Interviewer: What surface does the binder cover on this target, a luciferase-like domain-containing protein from Chloroflexota?

Designer: It covers the target's C-terminal helix, the edge of the neighbouring β-sheet and a polar patch nearby. The structures and binding outcomes we discuss are all predictions, with no measured affinities behind them.

Interviewer: The target sequence is: MLELAGAIADGVLLSWTAASYLDQAIQLVRDGANKAGRDPSEVDISGYLRVVVTDDLEAGRDSLQREIARYAGGGHYQSYFRNTGFDAEMVGAQAARDHSDNPATAAAISVNMQSELGVVGPAEVCRARIEELRGMGLTKPVIAPLTVGDTKDSYERTIKALAL

The starting minibinder is: SKEEEVLKLIKEFIEYFKDEMTEDEVKEMIKLLKKLIKNNTLIIPKGYEDEEDIKKVFEKFLKKEDN

A model of the two together, with the target as the first chain:
Amino acid sequence: MLELAGAIADGVLLSWTAASYLDQAIQLVRDGANKAGRDPSEVDISGYLRVVVTDDLEAGRDSLQREIARYAGGGHYQSYFRNTGFDAEMVGAQAARDHSDNPATAAAISVNMQSELGVVGPAEVCRARIEELRGMGLTKPVIAPLTVGDTKDSYERTIKALAL
Amino acid sequence: SKEEEVLKLIKEFIEYFKDEMTEDEVKEMIKLLKKLIKNNTLIIPKGYEDEEDIKKVFEKFLKKEDN
């Protein structure tokens, strides 16, 4: 899929791509472009990021954990997460789902998986992480804000922090 | 046009929160969202949690984005 996108598309929107897998994902896109005789730099690499700027780190991590857990329940995301570094988390999530234990499903989402798939923390931490990802090749972030506390306040806080 | 879709997304963001925002807050938020777009960063408004909706919006940015 990523090689084909590199061969024929103007851009790619990466979804649920772990930071540690980003190099490989981008290389697959660039390989596809090269095989098609295209300049790889002409394929835009965008990524869908879940971000919340908050000093309440526990609430922020909870919000991200629940969002990831929504996708850990089955289908192609289970297989995708297993293949991109999160096999143990998906084994645990599936076992919890087999017992209809939604809190345990969320609890299976490790701190490492959270740090790989989302951005939670104070303003400067979030800005630095996003610029780190941009430097790794995620040149066009597509930010989906998470919510901590009041939704309006949470969105404003994140937008203001990222616009600096 | 792609610019029109960006403005539509900003308007939808503001529309979602308009009853909770003063006129000055709305103007500030528009300014911030435009600044982010100039830095190749798109903010997805509340209500666009379905990845299919996000893909539709993203497809309109593919041909106009530069660095």

How do they meet?

Designer: The binder's first two helices lie against the target helix around Tyr155 and Ile159. The following binder loop pairs its backbone with target Pro141 and Ile143, and the third helix crosses the sheet toward target Arg50. Each step mutates the incumbent, the best design so far, and is compared with it.

Interviewer: What comes of changing the binder's leucine 36 to isoleucine and isoleucine 54 to methionine?

Designer: Predicted affinity rises, making this the incumbent. In the second helix, Ile36 keeps leucine's contacts with target Leu162 and Ala163 and adds Ile159. In the third, Met54 settles against target Tyr48, which isoleucine only grazed. Either could improve the hydrophobic fit.

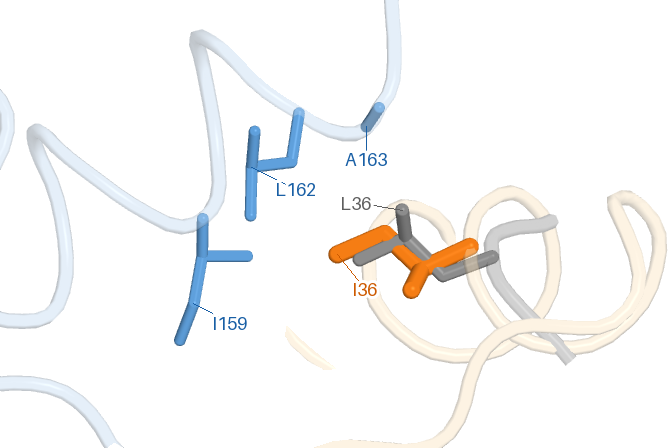
Leucine 36 to isoleucine beside target Ile159, Leu162 and Ala163, with the old side chain gray, the new one orange and target residues blue. The close-ups each come from a single predicted structure, whose polar contacts are dashed; the description keeps to bonds found in a majority of the models.

Interviewer: What about isoleucine 36 to phenylalanine and leucine 42 to asparagine?

Designer: They are expected to reduce affinity sharply, and no reliable pose emerges. A ring may crowd Ile36's place on the target helix, while asparagine removes the hydrophobic loop side chain that rests on target Val142.

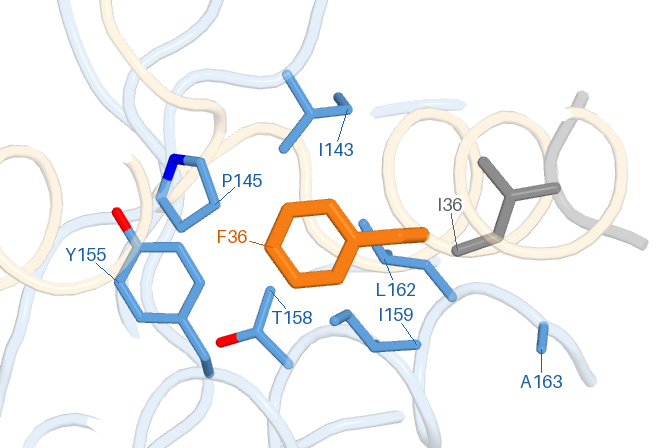
Isoleucine 36 to phenylalanine, overlaid on the earlier pose near target Ile159, Leu162 and Ala163.

Interviewer: And leucine 32 to tyrosine, again with leucine 42 to asparagine?

Designer: Predicted affinity falls steeply, with the binder's placement uncertain. Tyrosine may fit poorly where the second helix's Leu32 meets target Ile159, Lys160 and Ala163. Asn42 is common to both setbacks, though, so neither aromatic ring can be singled out.

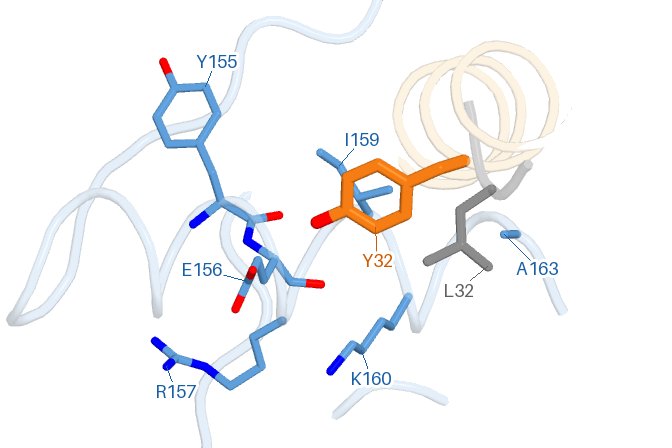
Leucine 32 to tyrosine, superimposed on the earlier pose by target Ile159, Lys160 and Ala163.

Interviewer: Take lysine 2 to arginine, glutamate 25 to alanine, glutamate 49 to alanine and asparagine 67 to serine.

Designer: These are predicted to destabilize the complex greatly, leaving no trustworthy pose. The old contacts hardly explain it: binder Lys2 sits near the like-charged target Lys140, both glutamates only brush the target, and Asn67 has no steady partner.

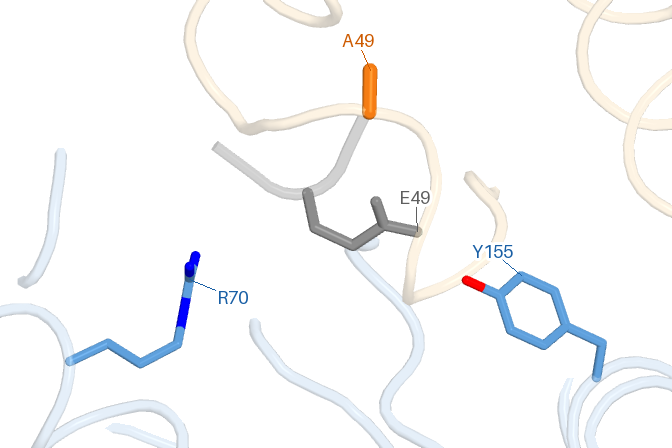
Glutamate 49 to alanine, laid onto the earlier pose near target Arg70 and Tyr155.

Interviewer: Suppose we change leucine 42 to glutamate, glutamate 49 to proline, glutamate 51 to glycine and aspartate 66 to glutamate?

Designer: Predicted affinity falls a long way, and the pose shifts. Binder Glu42 keeps the backbone pairing and adds a salt bridge to target Lys140, while Pro49 and Glu66 make little or no contact. The likeliest cost is in the third helix, where glycine gives up Glu51's hydrogen bonds to target Ser15 and Tyr77 and its salt bridge with Arg50.

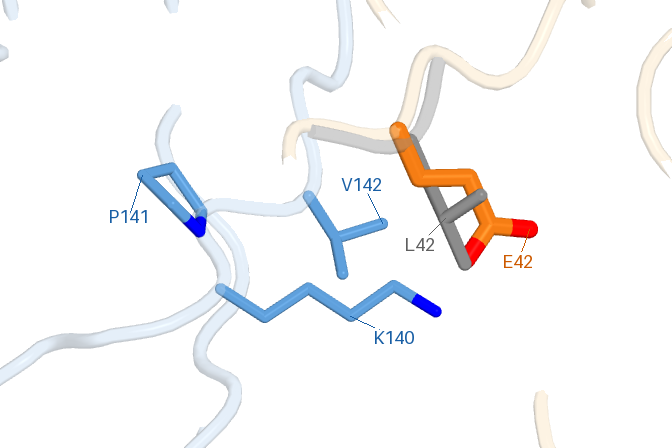
Leucine 42 to glutamate beside target Lys140, Pro141 and Val142.

Interviewer: How about leucine 33 to glutamate, isoleucine 44 to lysine, phenylalanine 58 to glutamine and aspartate 66 to glutamate?

Designer: The set is expected to reduce affinity severely, and no dependable pose remains. In the incumbent, Leu33 covers target Ile159, Ile44 covers Val142 and Ala144, and Phe58 covers Leu13. Polar groups pay to shed water against such greasy partners, which probably outweighs the conservative change in the tail.

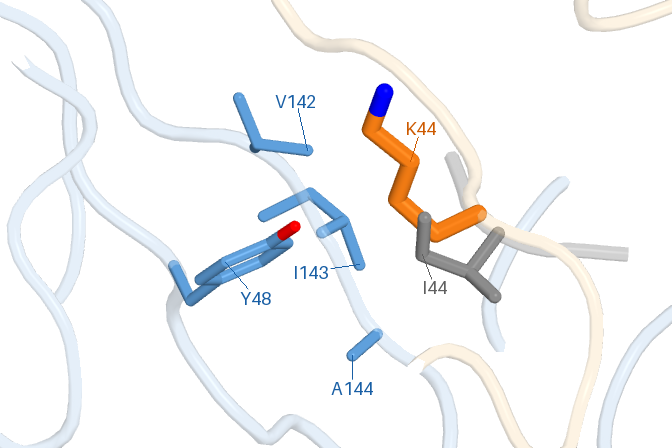
Isoleucine 44 to lysine by target Tyr48, Val142, Ile143 and Ala144.

Interviewer: What do isoleucine 43 to leucine and glutamate 51 to serine do?

Designer: Predicted affinity falls. In the loop, Leu43 retains contact with target Ile143 and Pro145 and adds Ile159. Ser51, however, loses all steady contact, apparently too short and lacking the charge to replace glutamate's polar network.

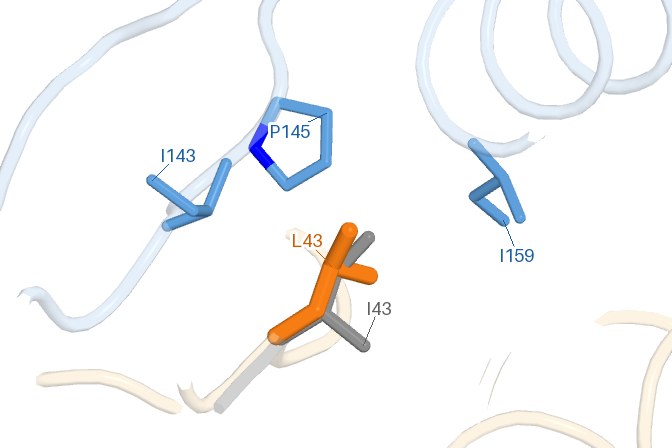
Isoleucine 43 to leucine among target Ile143, Pro145 and Ile159.

Interviewer: And glutamate 49 to serine with asparagine 67 to tyrosine?

Designer: They are predicted to destabilize the complex. Neither loop position engages the target firmly before or after, so the cause is unclear. It may be indirect, since binder Met54 leaves target Tyr48 and binder Lys46 leaves target Thr151.

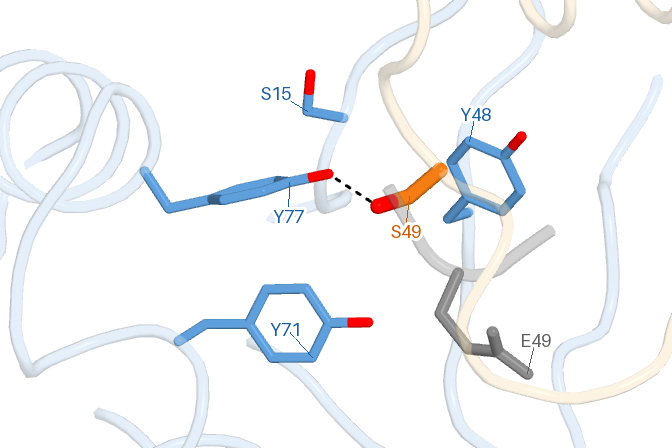
Glutamate 49 to serine, with the old binder laid onto the new pose, alongside target Ser15, Tyr48, Tyr71 and Tyr77.

Interviewer: What happens with isoleucine 44 to valine and phenylalanine 58 to alanine?

Designer: Predicted affinity is essentially unchanged, and the incumbent stays. Val44 preserves the backbone bond to target Ile143, and Ala58 still touches target Leu13. Smaller nonpolar residues seem tolerable here, perhaps helped by binder Leu62 now meeting target Ser46 and Lys140.

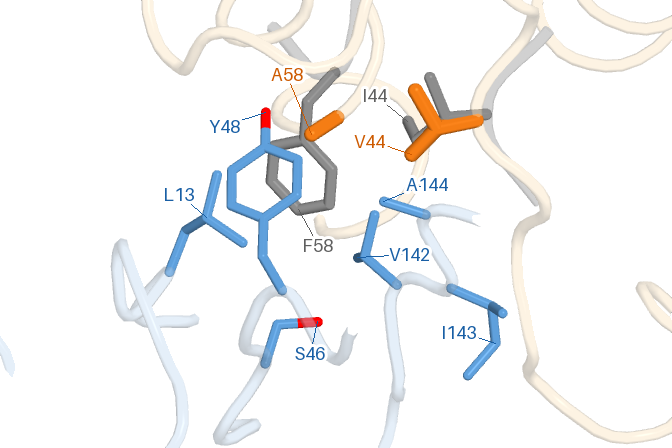
Isoleucine 44 to valine and phenylalanine 58 to alanine, with target Leu13, Val142, Ile143 and Ala144.

Interviewer: Consider leucine 32 to glutamate and leucine 62 to phenylalanine.

Designer: The pair is expected to enhance affinity, and both mutations carry forward. Glu32 keeps leucine's packing on target Ile159, Lys160 and Ala163 while adding a salt bridge to Lys160. Phe62, in the third helix, merely skims the target, so the new charge pair is the more plausible cause.

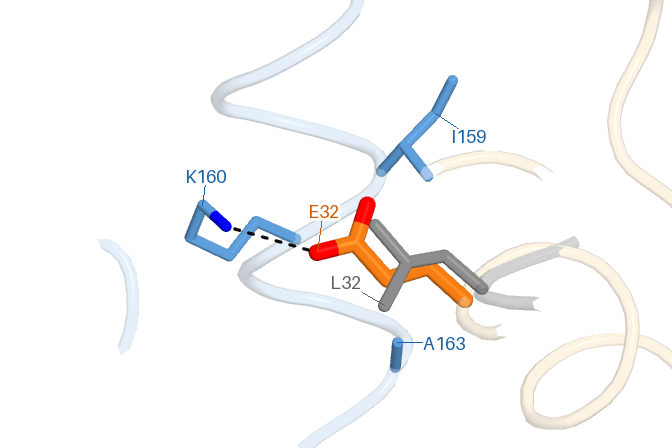
Leucine 32 to glutamate against target Ile159, Lys160 and Ala163.

Interviewer: What follows from glutamate 32 to leucine, asparagine 40 to glycine, isoleucine 43 to valine and methionine 54 to isoleucine?

Designer: Predicted affinity falls substantially. Leu32 forfeits the bridge to target Lys160, and Gly40 drops a hydrogen bond to the backbone of target Thr139 while possibly loosening the loop. Val43 and Ile54 both keep their packing and add to it, so the polar losses look more suspect.

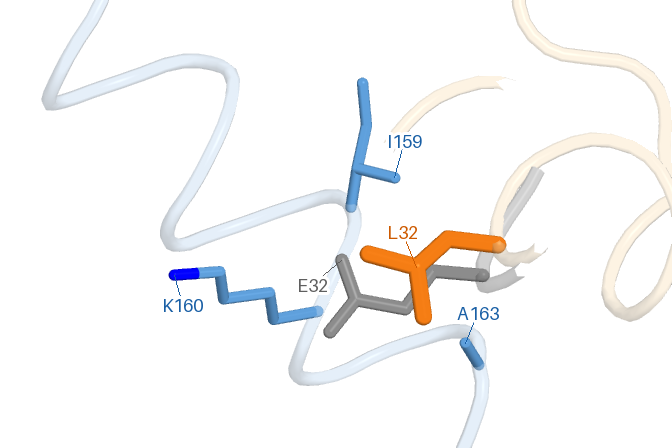
Glutamate 32 to leucine next to target Ile159, Lys160 and Ala163.

Interviewer: How do lysine 31 to arginine, threonine 41 to isoleucine, lysine 46 to proline and phenylalanine 61 to valine fare?

Designer: Together they are predicted to stabilize the complex, giving a new incumbent. Ile41 trades threonine's hydrogen bond to target Arg134 for packing against it, still touching Pro141 and Ile143. Pro46 leaves target Thr151 but stays on Tyr155 and may stiffen the loop. Binder positions 31 and 61 make no steady contact. No single mutation can take the credit.

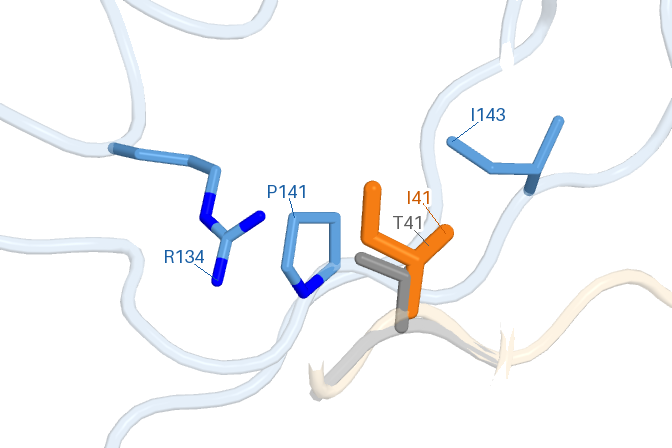
Threonine 41 to isoleucine near target Arg134, Pro141 and Ile143.

Interviewer: And leucine 33 to methionine with lysine 55 to arginine?

Designer: Those are expected to reduce affinity. Arg55 lies on target Leu13 just as lysine does, but Met33 only grazes target Ile159. Branched leucine may fill that spot better than flexible methionine.

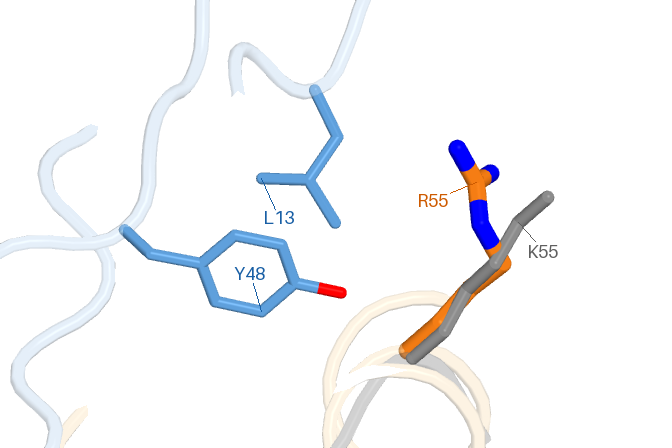
Lysine 55 to arginine beside target Leu13 and Tyr48.

Interviewer: What about phenylalanine 17 to alanine and asparagine 39 to glutamine?

Designer: Predicted affinity falls heavily. Gln39 keeps its backbone bond to target Arg134 and gains a hydrogen bond to the backbone of Leu162. But alanine removes the first helix's broad contact with target Thr151, Lys152 and Tyr155, probably the greater loss.

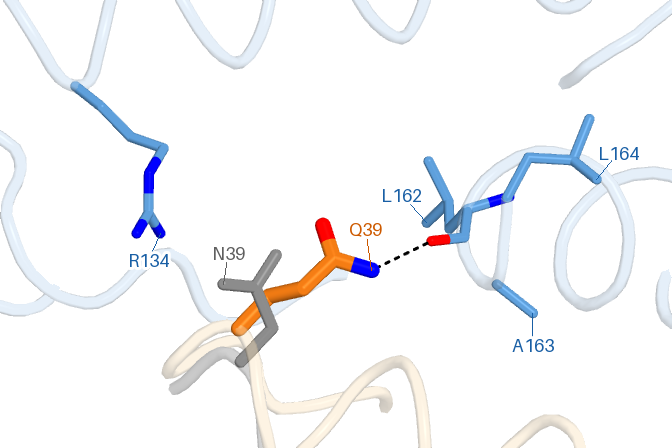
Asparagine 39 to glutamine by target Arg134, Leu162, Ala163 and Leu164.

Interviewer: Then phenylalanine 17 to asparagine and glutamate 25 to proline?

Designer: The pair is predicted to destabilize the complex severely, with no convincing pose. Asparagine is an unlikely substitute for the ring against target Tyr155. Proline removes Glu25's salt bridge with target Lys152 and may distort the binder's second helix.

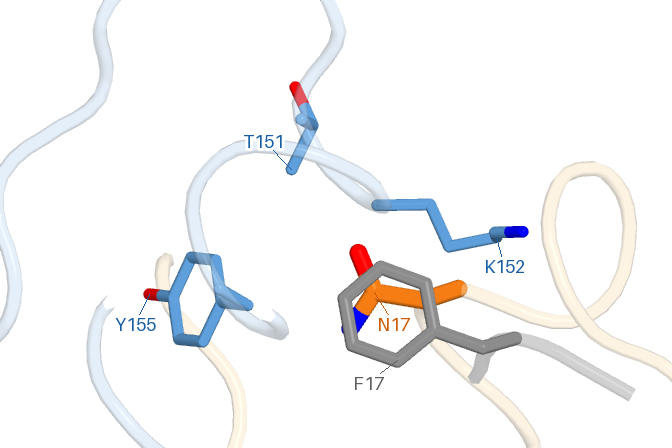
Phenylalanine 17 to asparagine, overlaid on the earlier pose at target Thr151, Lys152 and Tyr155.

Interviewer: What of glutamate 32 to aspartate and glutamate 51 to serine?

Designer: Predicted affinity falls. Asp32 keeps the charge but, one carbon shorter, no longer reaches target Lys160. Ser51 again abandons the network around target Arg50. Side-chain length seems to matter at both positions.

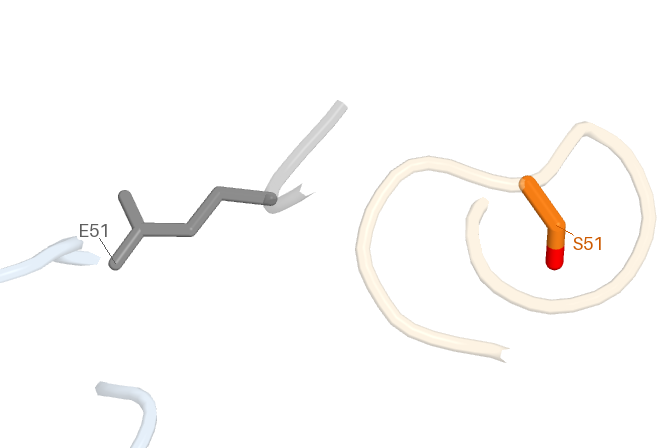
Glutamate 51 to serine, with the old binder laid onto the new pose and no target residue close enough to draw.

Interviewer: And isoleucine 36 to serine with glutamate 51 to proline?

Designer: They are expected to reduce affinity. Small, polar Ser36 loses target Ile159 and Ala163 and scarcely reaches Leu162. Pro51 still rests on target Tyr48 but makes none of glutamate's polar bonds. Either could account for the decline.

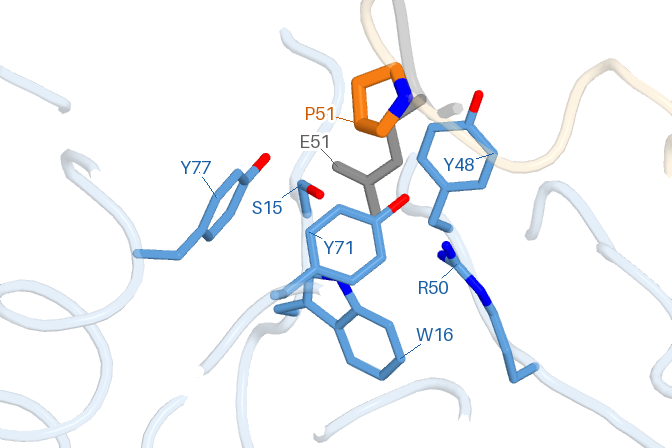
Glutamate 51 to proline among target Ser15, Tyr48, Arg50 and Tyr77.

Interviewer: Where do leucine 33 to lysine and isoleucine 43 to valine lead?

Designer: Predicted affinity falls sharply, and the pose is unresolved. Lysine would put a charge against target Ile159, while valine trims the side chain covering target Ile143 and Pro145. The charge seems the bigger problem, although the earlier Val43 design also fares poorly.

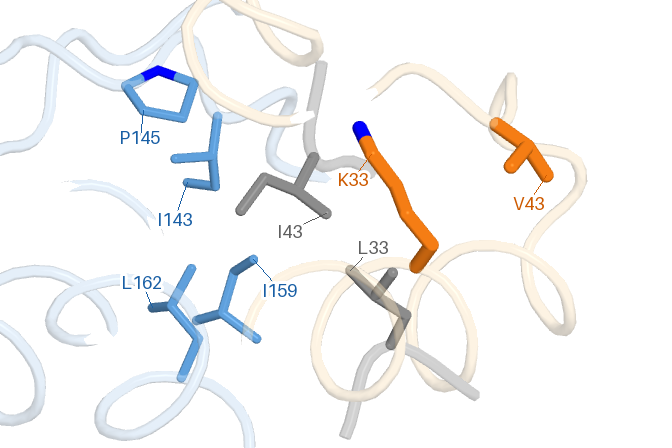
Isoleucine 43 to valine and leucine 33 to lysine, laid onto the earlier pose near target Ile143, Pro145, Ile159 and Leu162.

Interviewer: How about isoleucine 36 to leucine and methionine 54 to lysine?

Designer: These are predicted to destabilize the complex greatly. Leu36 gives up target Ile159. Lys54 touches target Tyr48 and Ala144, as methionine does, but brings a positive charge close to Arg50, probably repelling it. The salt bridge from binder Asp50 to target Arg70 disappears too.

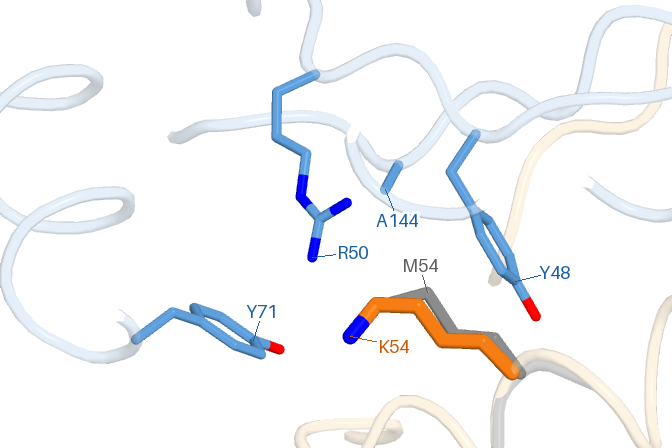
Methionine 54 to lysine beside target Tyr48, Arg50, Tyr71 and Ala144.

Interviewer: Which design comes out best overall?

Designer: The incumbent carrying Arg31, Glu32, Ile36, Ile41, Pro46, Met54, Val61 and Phe62. Its predicted affinity is far above the starting design's, and its interface is modelled with confidence.

Its sequence is: SKEEEVLKLIKEFIEYFKDEMTEDEVKEMIRELKKIIKNNILIIPPGYEDEEDMKKVFEKVFKKEDN

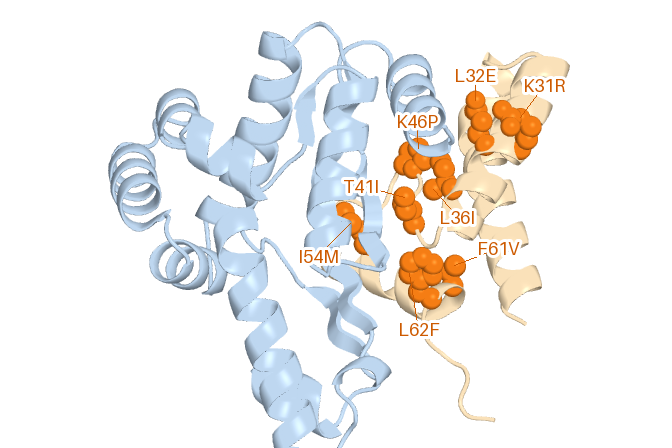
The final complex, with the target pale blue, the binder pale orange and side chains that differ from the start shown as orange spheres.

Interviewer: What does this target want from a binder?

Designer: Mutations come in groups, so individual preferences are inferences. Against the target helix, the predictions favor a large ring at binder position 17 and branched hydrophobic side chains at 33 and 36, as in Phe17, Leu33 and Ile36. Along the sheet, they favor a largely nonpolar binder loop from 41 to 44, backbone-paired with target Pro141 and Ile143, followed by Pro46. Binder positions 44 and 58 tolerate smaller nonpolar residues.

They also favor two long acidic side chains on the binder: Glu32 for target Lys160, and Glu51 for target Ser15, Arg50 and Tyr77, with uncharged Met54 nearby. They argue against shortening those glutamates, shrinking Phe17, making the hydrophobic contacts polar or placing a positive charge beside target Arg50.